User: The target is a 2Fe-2S ferredoxin-type domain-containing protein from Chitinophagaceae, possibly just one domain of it. The binder is an antibody Fv, with a heavy chain variable domain (HC) and a light chain variable domain (LC).
Target sequence: MYQIKVKFEQVGRSPVVLHQVAASQSLLDICLDNGIELQHKCGASCACSTCHLYVVTGMAFLSGITSREEDFIERAENPRPESRLGCQCTLLPGTGELEIMVPDQQQFVQEEEGILL
Starting Fv: VH: EVQLQESGPSLVKPSQTLSLTCSVTGDSATSLAWSWIRKFPGNKLEYMGYIDASGNTYYHPSLKSRISITRDTSKNQHYLQLSSVTTEDTATYYCANFNFRYWGEGTLVTVSA VL: DIVLTQSPATLSVTPGDSVSLSCRASQSVDNFLHWYQQKSHESPRLLIKYANQLESGIPSRFSGSGSGTDFTLSINSVETEDFGMYFCQQTRQKPWTFGGGTKLEIK

Modelled complex:
């Protein structure tokens, strides 16, 4: 079971702490199941960058990044070494604590940049 | 699959602006975030900065007043400009993609009177 | 700035030997530590990302370990093509920094 602290780049939005999160789920599914908005225009198929988020701590608890995921992350706004696609990173078996940051979810800006490029 | 190639003058005089072009060719593995790195004599590597898909930039703090990274997506090129150079800017300059999987061949730039 | 100290500065070995190269960070970089090889007159080549993830196309004789401040690149049974410079890089904190390198040379 994991504890996940979810922070938001959106100004004025308080962090959410998720307790007792089960392994073998994607970070996208975890966010959606807990009412946390995270874009996923390609339906979680690793064909866009809209489910982009940052793993501030706990990257070692997540499935390894693939070259395809890395290529789509480079198309995102403000990519960082801690960038992951929420649909592509799955909690590995075990326990631990993670901290993630959800980027501002302005769909119009991200959709135009992520899709057209 | 992706290939990067630096081009520009190999000799620049002090106080001038160093200008380099990175040309990107190859398959549809289109990275839109690009880095510049330089290697000084003595094997010291320095990360200079990047430009991302939206045109946002990051610059090393020591270079921030002198560096500009720009791009022309229609030409698959990105550019480095470093103003007011001194002999301490003599280095081999590399372009790379953001995740450092693809590197250019490097180009030696010597700053000398 | 986070300083990465690589040791030894030079490592002389015979092909077939197994070796370990050290990288120590001045403060924790978690697993945001990457390893590169650079042969004479070539560009750096990414070997290991996130401390222990082997990059696609890199031979399995290369491996990485460590977290926090102490990291190791291991080469099992060095081949003649492996001689050259090895650099570590941290991307935990900007400015992103490189180690000073370890030269792996033929004995």
């Amino acid at each position: 079971m994991y504890q996940i602290k979810v922070k938001f780049e959106q100004v004025g939005r308080s962090p959410v702490v998720l307790h007792q999160v089960a392994a073998s789920q994607s970070l996208l599914d975890i966010c959606l199941d807990n009412g946390i908005e995270l874009q996923h225009k390609c339906g979680a198929s690793c064909a866009c960058s809209t489910c982009h988020l940052y793993v501030v701590t706990g990257m070692a608890f997540l499935s390894g990044i693939t070259s395809r995921e890395e290529d789509f992350i480079e198309r995102a706004e403000n990519p960082r070494p801690e960038s992951r696609l929420g649909c592509q990173c799955t909690l590995l078996p075990g326990t631990g604590e993670l901290e993630i940051m959800v980027p501002d979810q302005q769909q119009f800006v991200q959709e135009e940049e992520g899709i057209l490029l | 699959e992706v290939q990067l190639q630096e081009s520009g003058p190999s000799l620049v005089k002090p106080s001038q602006t160093l200008s380099l072009t990175c040309s990107v060719t190859g398959d549809s593995a289109t990275s839109l975030a690009w880095s510049w790195i330089r290697k000084f004599p003595g094997n010291k590597l320095e990360y200079m900065g990047y430009i991302d898909a939206s045109g946002n930039t990051y610059y090393h703090p020591s270079l921030k007043s002198r560096i500009s990274i720009t791009r022309d997506t229609s030409k698959n090129q990105h550019y480095l400009q470093l103003s007011s150079v001194t002999t301490e800017d003599t280095a081999t300059y590399y372009c790379a993609n953001f995740n450092f999987r693809y590197w250019g061949e490097g180009t030696l730039v010597t700053v000398s009177a | 700035d986070i300083v990465l100290t690589q040791s030894p500065a030079t490592l002389s070995v015979t092909p077939g030997d197994s070796v370990s190269l050290s990288c120590r960070a001045s403060q924790s970089v978690d697993n945001f530590l990457h390893w590169y090889q650079q042969k004479s007159h070539e560009s750096p080549r990414l070997l290991i990302k996130y401390a222990n993830q082997l990059e696609s196309g890199i031979p399995s004789r290369f491996s990485g370990s460590g977290s926090g401040t102490d990291f190791t690149l291991s080469i099992n049974s060095v081949e003649t093509e492996d001689f050259g410079m090895y650099f570590c890089q941290q991307t935990r904190q900007k400015p992103w920094t490189f180690g000073g390198g370890t030269k792996l040379e033929i004995k």
Which part of the target does the Fv sit on, and how are the residues numbered?

Expert: Numbering runs sequentially along each chain as shown. Every structure here, and every gain, loss or neutral result, is calculated by a model and not measured in a laboratory. The site centers on a target helix that includes Glu70, Asp71, Glu74 and Arg75, plus the loop after it, from Ala76 to Glu82. Met59 and the loop around Ile65 lie at its edge. It is rich in acids, with greasy spots at Met59, Ile65, Pro79 and Pro81. In the starting model, HC covers much of the helix and the following loop, while LC reaches Met59, Ile65 and Pro81. This Fv is the first parent; a mutation is carried forward only if it improves on the current parent.

User: Trial 1 is HC N56R, in CDR-H2. What does a long, positively charged side chain do there?

Expert: It is predicted to be strongly deleterious, so the parent stays as it is. Asn56 hydrogen-bonds to the target's Asn78. With Arg56 the model finds no arrangement it trusts, so no new contacts can be compared. Perhaps the larger, charged side chain is hard to fit where a small polar one sits.

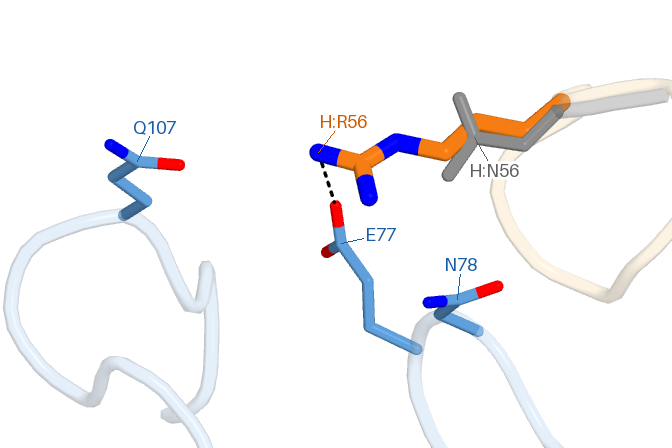
HC N56R near the target's Glu77, Asn78 and Gln107, with the old side chain in gray, the new one in orange and the target's residues in blue. The close-ups each come from a single predicted structure, whose polar contacts are dashed; a bond that most other predictions lack is treated as absent in the text.

User: Trial 2 moves to CDR-L2 with LC Q53Y. Does an aromatic ring suit that spot?

Expert: Predicted affinity decreases sharply, and the mutation is dropped. Gln53 uses its side chain to hydrogen-bond to the backbone of the target's Ile65. The Tyr53 model is too uncertain to show what replaces that bond, so the contacts alone leave the size of the drop unexplained.

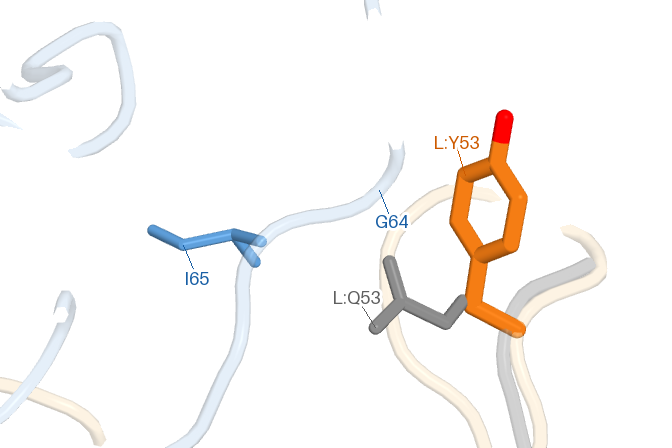
LC Q53Y beside the target's Gly64 and Ile65, with the variant laid onto the earlier design's pose.

User: Trial 3 is LC F32Y in CDR-L1, which adds only a hydroxyl group. How does it fare?

Expert: By the model, it is far less likely to bind, and the parent keeps Phe32. That ring packs against the target's Met59, Pro81 and Glu82. Tyr32 gives no dependable pose. One possible reason is that a polar hydroxyl is unwelcome in a partly greasy contact, but the model does not show this directly.

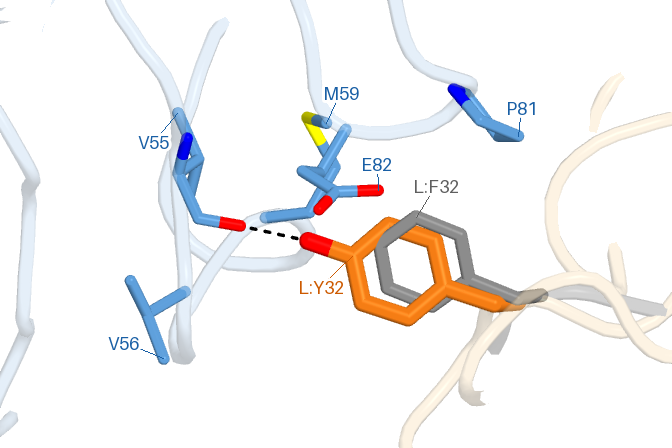
LC F32Y near the target's Val55, Val56, Met59, Pro81 and Glu82.

User: Trial 4 returns to CDR-H2 with HC S54R. What happens when this small residue becomes a long, basic one?

Expert: Predicted affinity increases, and S54R enters the parent. Ser54 packs on the target's Glu77; Arg54 keeps that contact and adds Ile115. The positive charge probably suits acidic Glu77. The gain comes despite two lost hydrogen bonds, HC Asn56 to the target's Asn78 and HC Arg101 to its Ser67.

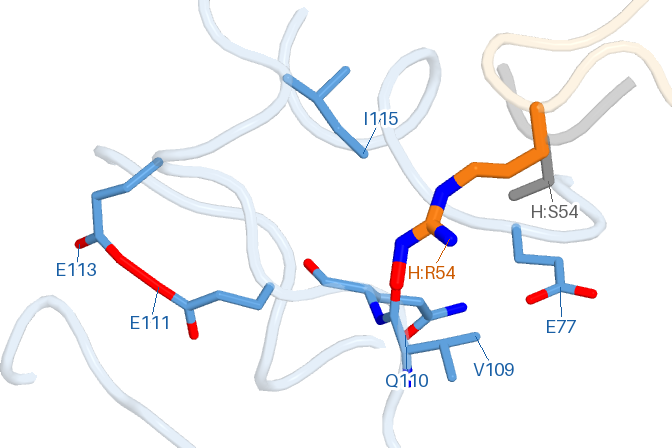
HC S54R near the target's Glu77, Glu111, Glu113 and Ile115.

User: Trial 5 joins LC Q53W in CDR-L2 to LC T91L in CDR-L3. Is the pair any use?

Expert: The pair is predicted to be beneficial, and both mutations join the parent. Gln53 packs on the target's Gly64 and hydrogen-bonds to the backbone of Ile65. Trp53 gives up that bond but packs across Met59, Ser63, Gly64 and Ile65. Residue 91 packs on Pro81 before and after. The broader contact from Trp53 may account for the gain, though the pair does not separate the two contributions. Nor do the contacts say why Trp53 fares better here than Tyr53 did alone in the earlier parent.

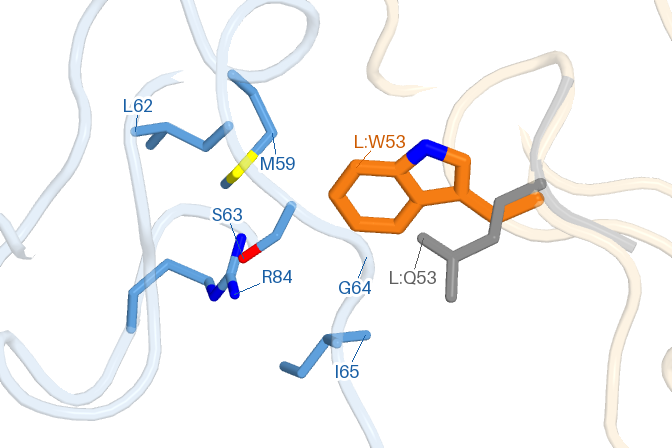
LC Q53W near the target's Met59, Leu62, Ser63, Gly64 and Ile65.

User: Trial 6 combines HC S28K in CDR-H1 with LC K49W in the light chain framework. One adds a positive charge and the other removes one. Where does that lead?

Expert: To a large predicted loss, so neither is kept. Ser28 makes only slight contact with the target's Asp71, whereas Lys49 packs on Glu70 and forms a salt bridge with it. Trp49 cannot supply that charge, which may contribute. The model offers no reliable pose for the double mutant, and the two effects cannot be told apart.

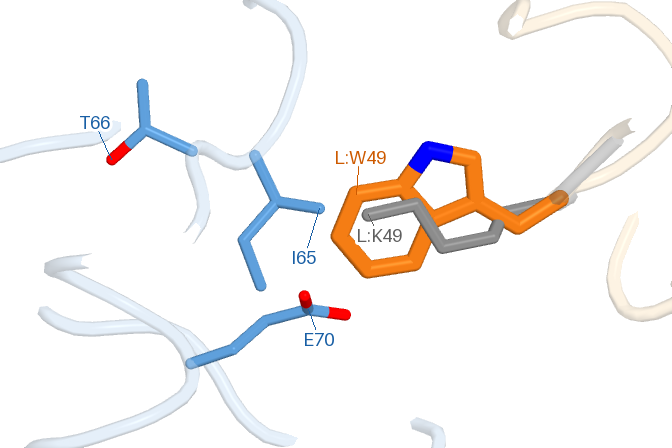
LC K49W near the target's Ile65, Thr66 and Glu70, with the variant laid onto the earlier design's pose.

User: Trial 7 is HC D52Y in CDR-H2, trading an acid for a large aromatic. What is the result?

Expert: Predicted affinity is much lower, and Asp52 stays in the parent. Its side chain hydrogen-bonds to the backbone of the target's Asn78, and it also packs on Pro79. No credible pose emerges for Tyr52. A bulky ring may simply not replace a compact acid here.

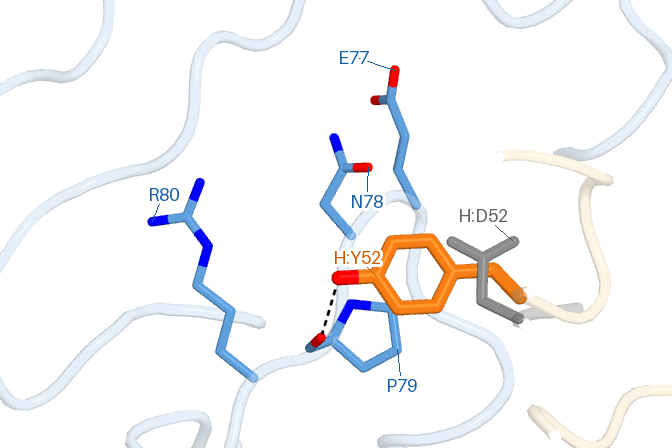
HC D52Y near the target's Glu77, Asn78, Pro79 and Arg80.

User: Trial 8 pairs HC R54W in CDR-H2 with LC L91E in CDR-L3. How does the model rate it?

Expert: As strongly deleterious, so the parent is unchanged. Arg54 packs on the target's Glu77 and now forms a salt bridge with it; Leu91 packs on Pro81. Trp54 removes a positive charge facing an acid, and Glu91 puts a negative charge where a greasy side chain was. Either could hurt, but the double mutant has no pose worth reading and does not say which matters more.

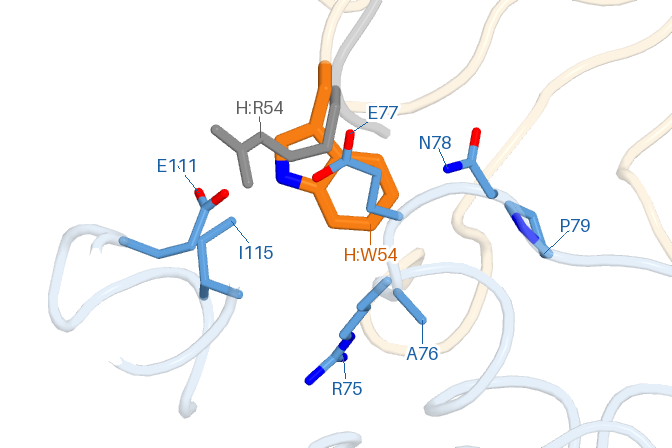
HC R54W near the target's Arg75, Glu77, Pro79, Glu111 and Ile115, with the variant laid onto the earlier design's pose.

User: Trial 9 is LC R92P in CDR-L3. Can proline stand in for arginine?

Expert: Not by the model, which predicts a large loss in affinity; Arg92 remains. It hydrogen-bonds to the backbone of the target's Val56 and forms a salt bridge with Glu82. Pro92 packs on Pro81 and Glu82 but, being uncharged, cannot keep the salt bridge, a likely part of the loss. LC Asp30 gains a hydrogen bond to the backbone of the target's Gly58, yet HC Asn97 and HC Phe98 each lose a contact with Glu74.

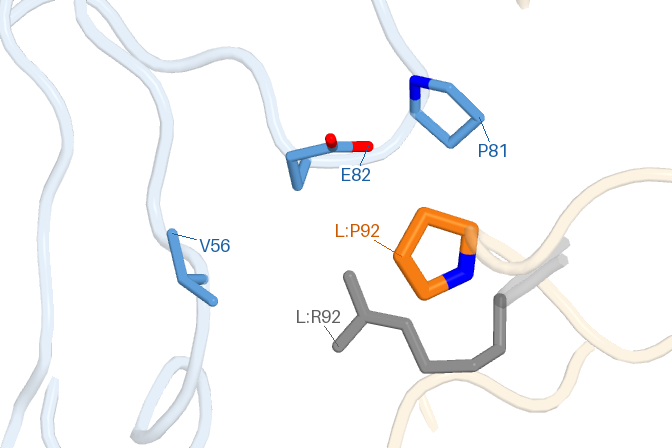
LC R92P near the target's Val56, Pro81 and Glu82.

User: Trial 10 is HC A53V in CDR-H2, a slightly larger greasy residue. Does the extra bulk matter?

Expert: Hardly: the mutation is predicted to be neutral, so the parent keeps Ala53. Both Ala53 and Val53 pack on the target's Arg75, which fits the lack of change. HC Asn99 also picks up packing on Glu74, with no clear benefit.

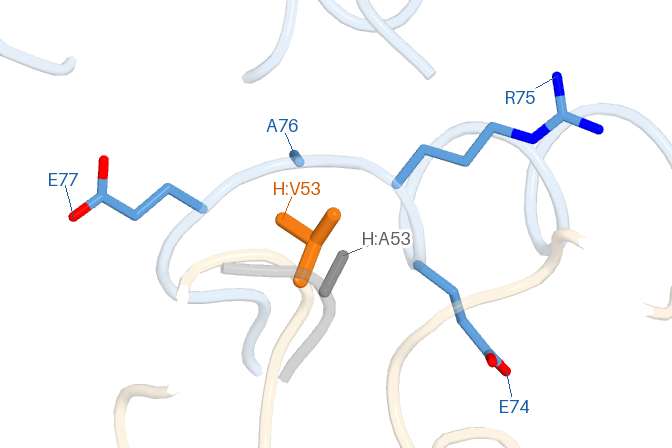
HC A53V near the target's Glu74, Arg75, Ala76 and Glu77.

User: Trial 11 joins HC R54G in CDR-H2 to HC F98L in CDR-H3. What does trimming both side chains do?

Expert: Predicted affinity decreases, and neither mutation is carried forward. Gly54 loses the salt bridge to the target's Glu77 and nearly all contact with it. Leu98 keeps the backbone hydrogen bond to Glu74 and packing on Glu74 and Pro79, but loses Arg80. The missing charge at position 54 is a plausible cause, though the smaller residue 98 may share the blame.

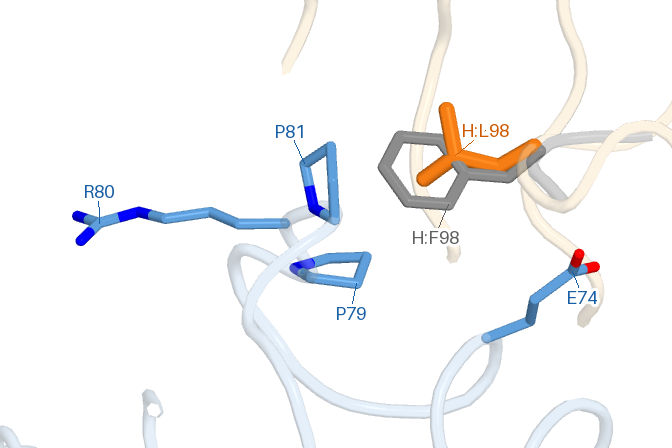
HC F98L near the target's Glu74, Pro79, Arg80 and Pro81.

User: Trial 12 is LC F32Y + Y50F, which adds a hydroxyl in CDR-L1 and removes one in CDR-L2. Do they balance out?

Expert: The pair is less likely to bind than the parent, by the model, and is dropped. Tyr32 keeps Phe32's packing on the target's Met59, Pro81 and Glu82, and gains a hydrogen bond to the backbone of Val55. Phe50 still packs on Met59 but loses both its packing on Pro81 and the hydrogen bond to that residue's backbone. Without a hydroxyl, Phe50 cannot make that side-chain bond, which may outweigh the gain at 32, but the pair does not prove it.

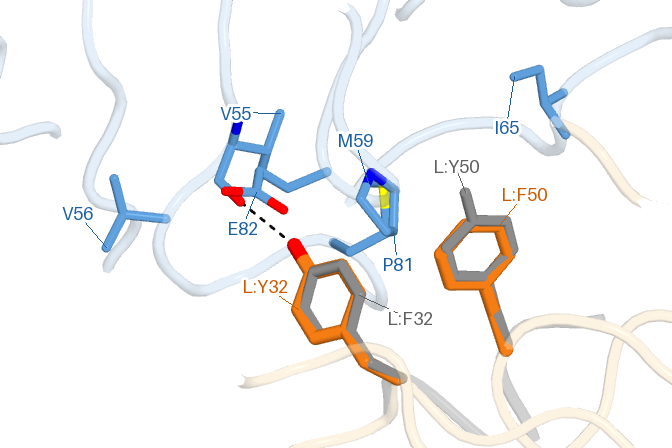
LC F32Y and Y50F near the target's Val55, Met59, Ile65, Pro81 and Glu82.

User: Trial 13 combines HC N99H in CDR-H3 with LC N31W in CDR-L1. Do two larger, ring-bearing residues help?

Expert: Together they come out about level with the parent in predicted affinity, so they are not adopted. His99 keeps Asn99's packing on the target's Glu70 and both its backbone and side-chain hydrogen bonds to Glu74, while adding packing on Ile73 and Glu74. Trp31 packs on Met59 and Ala60, which Asn31 only grazes. Elsewhere, LC Phe32 and LC Tyr50 lose packing on Met59, and LC Lys49 loses packing on Glu70. Gains and losses may offset each other.

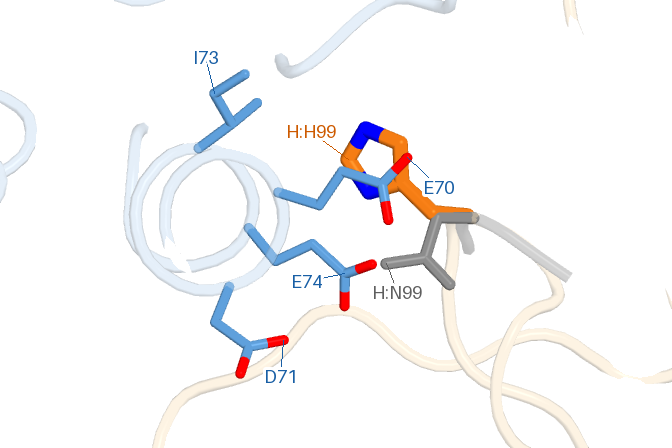
HC N99H near the target's Glu70, Asp71, Ile73 and Glu74.

User: Trial 14 is HC R54S in CDR-H2 with LC Q93R in CDR-L3. The first restores the starting residue. How does the pair compare?

Expert: It is predicted to be deleterious, and the parent keeps Arg54 and Gln93. Ser54 still packs on the target's Glu77 but, having no charge, loses the salt bridge. Residue 93 has no stable contact with the target in either form. The loss at 54 is therefore the likelier explanation, although Q93R is not tested alone.

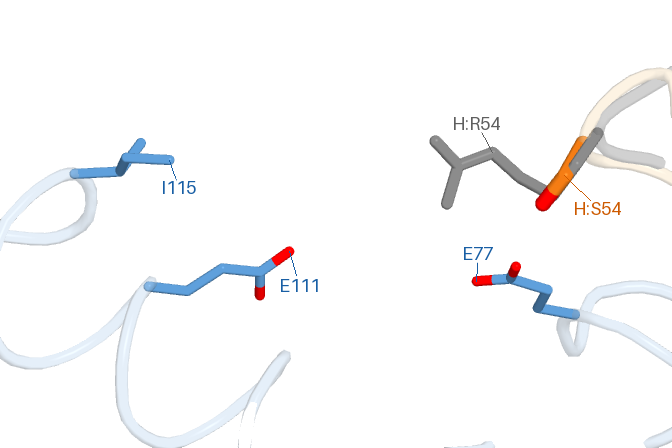
HC R54S near the target's Glu77, Glu111 and Ile115.

User: Trial 15 is HC N99F in CDR-H3, which swaps a polar side chain for a greasy aromatic one. What does the model say?

Expert: There is a predicted gain, and N99F enters the parent. Asn99's side-chain hydrogen bond to the target's Glu74 disappears, but the backbone one remains. Phe99 still packs on Glu70 and adds Ile73 and Glu74. The wider greasy contact, notably with Ile73, may repay the lost bond. LC Lys49 no longer packs on Glu70, and LC Glu55 no longer sits near that like-charged residue.

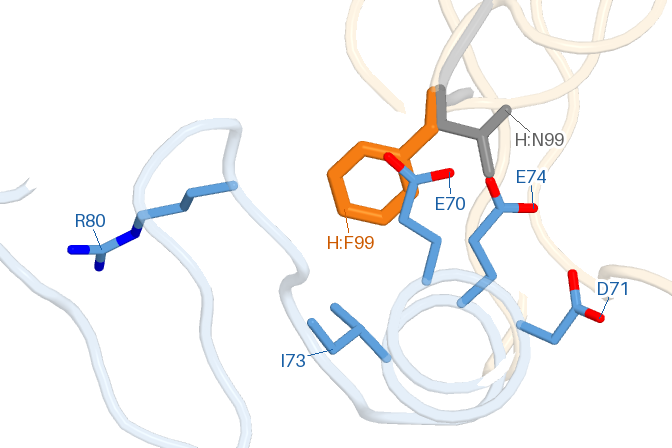
HC N99F near the target's Glu70, Asp71, Ile73, Glu74 and Arg80.

User: Which design is best overall, then, and what does this target want from a binder?

Expert: The best is the parent after trial 15, carrying HC S54R + N99F and LC Q53W + T91L. Its predicted affinity is far higher than that of the starting Fv.
Best Fv: VH: EVQLQESGPSLVKPSQTLSLTCSVTGDSATSLAWSWIRKFPGNKLEYMGYIDARGNTYYHPSLKSRISITRDTSKNQHYLQLSSVTTEDTATYYCANFFFRYWGEGTLVTVSA VL: DIVLTQSPATLSVTPGDSVSLSCRASQSVDNFLHWYQQKSHESPRLLIKYANWLESGIPSRFSGSGSGTDFTLSINSVETEDFGMYFCQQLRQKPWTFGGGTKLEIK

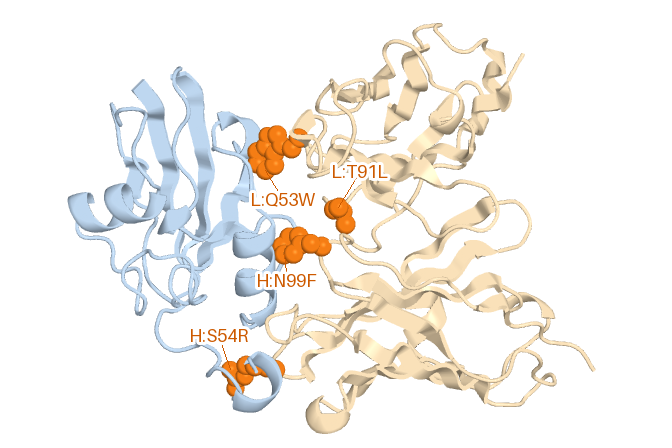
The whole complex, with the target in pale blue, the binder in pale orange and the side chains that differ from the start as orange spheres.

The predictions favor matching the target's acids with positive charge. HC position 54 wants Arg facing Glu77: Ser is worse at the start, and Trp, Gly and Ser all do worse later, though each of those later changes comes with a partner. LC Arg92 reaches Val56 and Glu82, and proline there costs a lot. LC Lys49 and HC Arg101 also pair with acids, at Glu70 and at Glu70 and Asp71, but Lys49 is changed only in a pair and Arg101 never.

Greasy and aromatic side chains suit the patches between those charges. HC position 99 favors Phe against Ile73, while His, tried with a partner, is neutral. HC Phe98 and LC Phe32 look worth keeping, as does the hydroxyl of LC Tyr50, though the evidence at 98 and 50 comes only from pairs. LC Trp53 spreads over Met59 to Ile65, but its support comes alongside T91L, and Tyr53 fails in the earlier parent, so not every aromatic will do.

Near Asn78 and Pro79, the predictions favor compact polar residues, HC Asp52 and Asn56, over bulky replacements. HC position 53 tolerates Ala or Val. What to avoid is removing a positive charge that faces an acid, or trading a working hydrogen bond for bulk without gaining broad contact.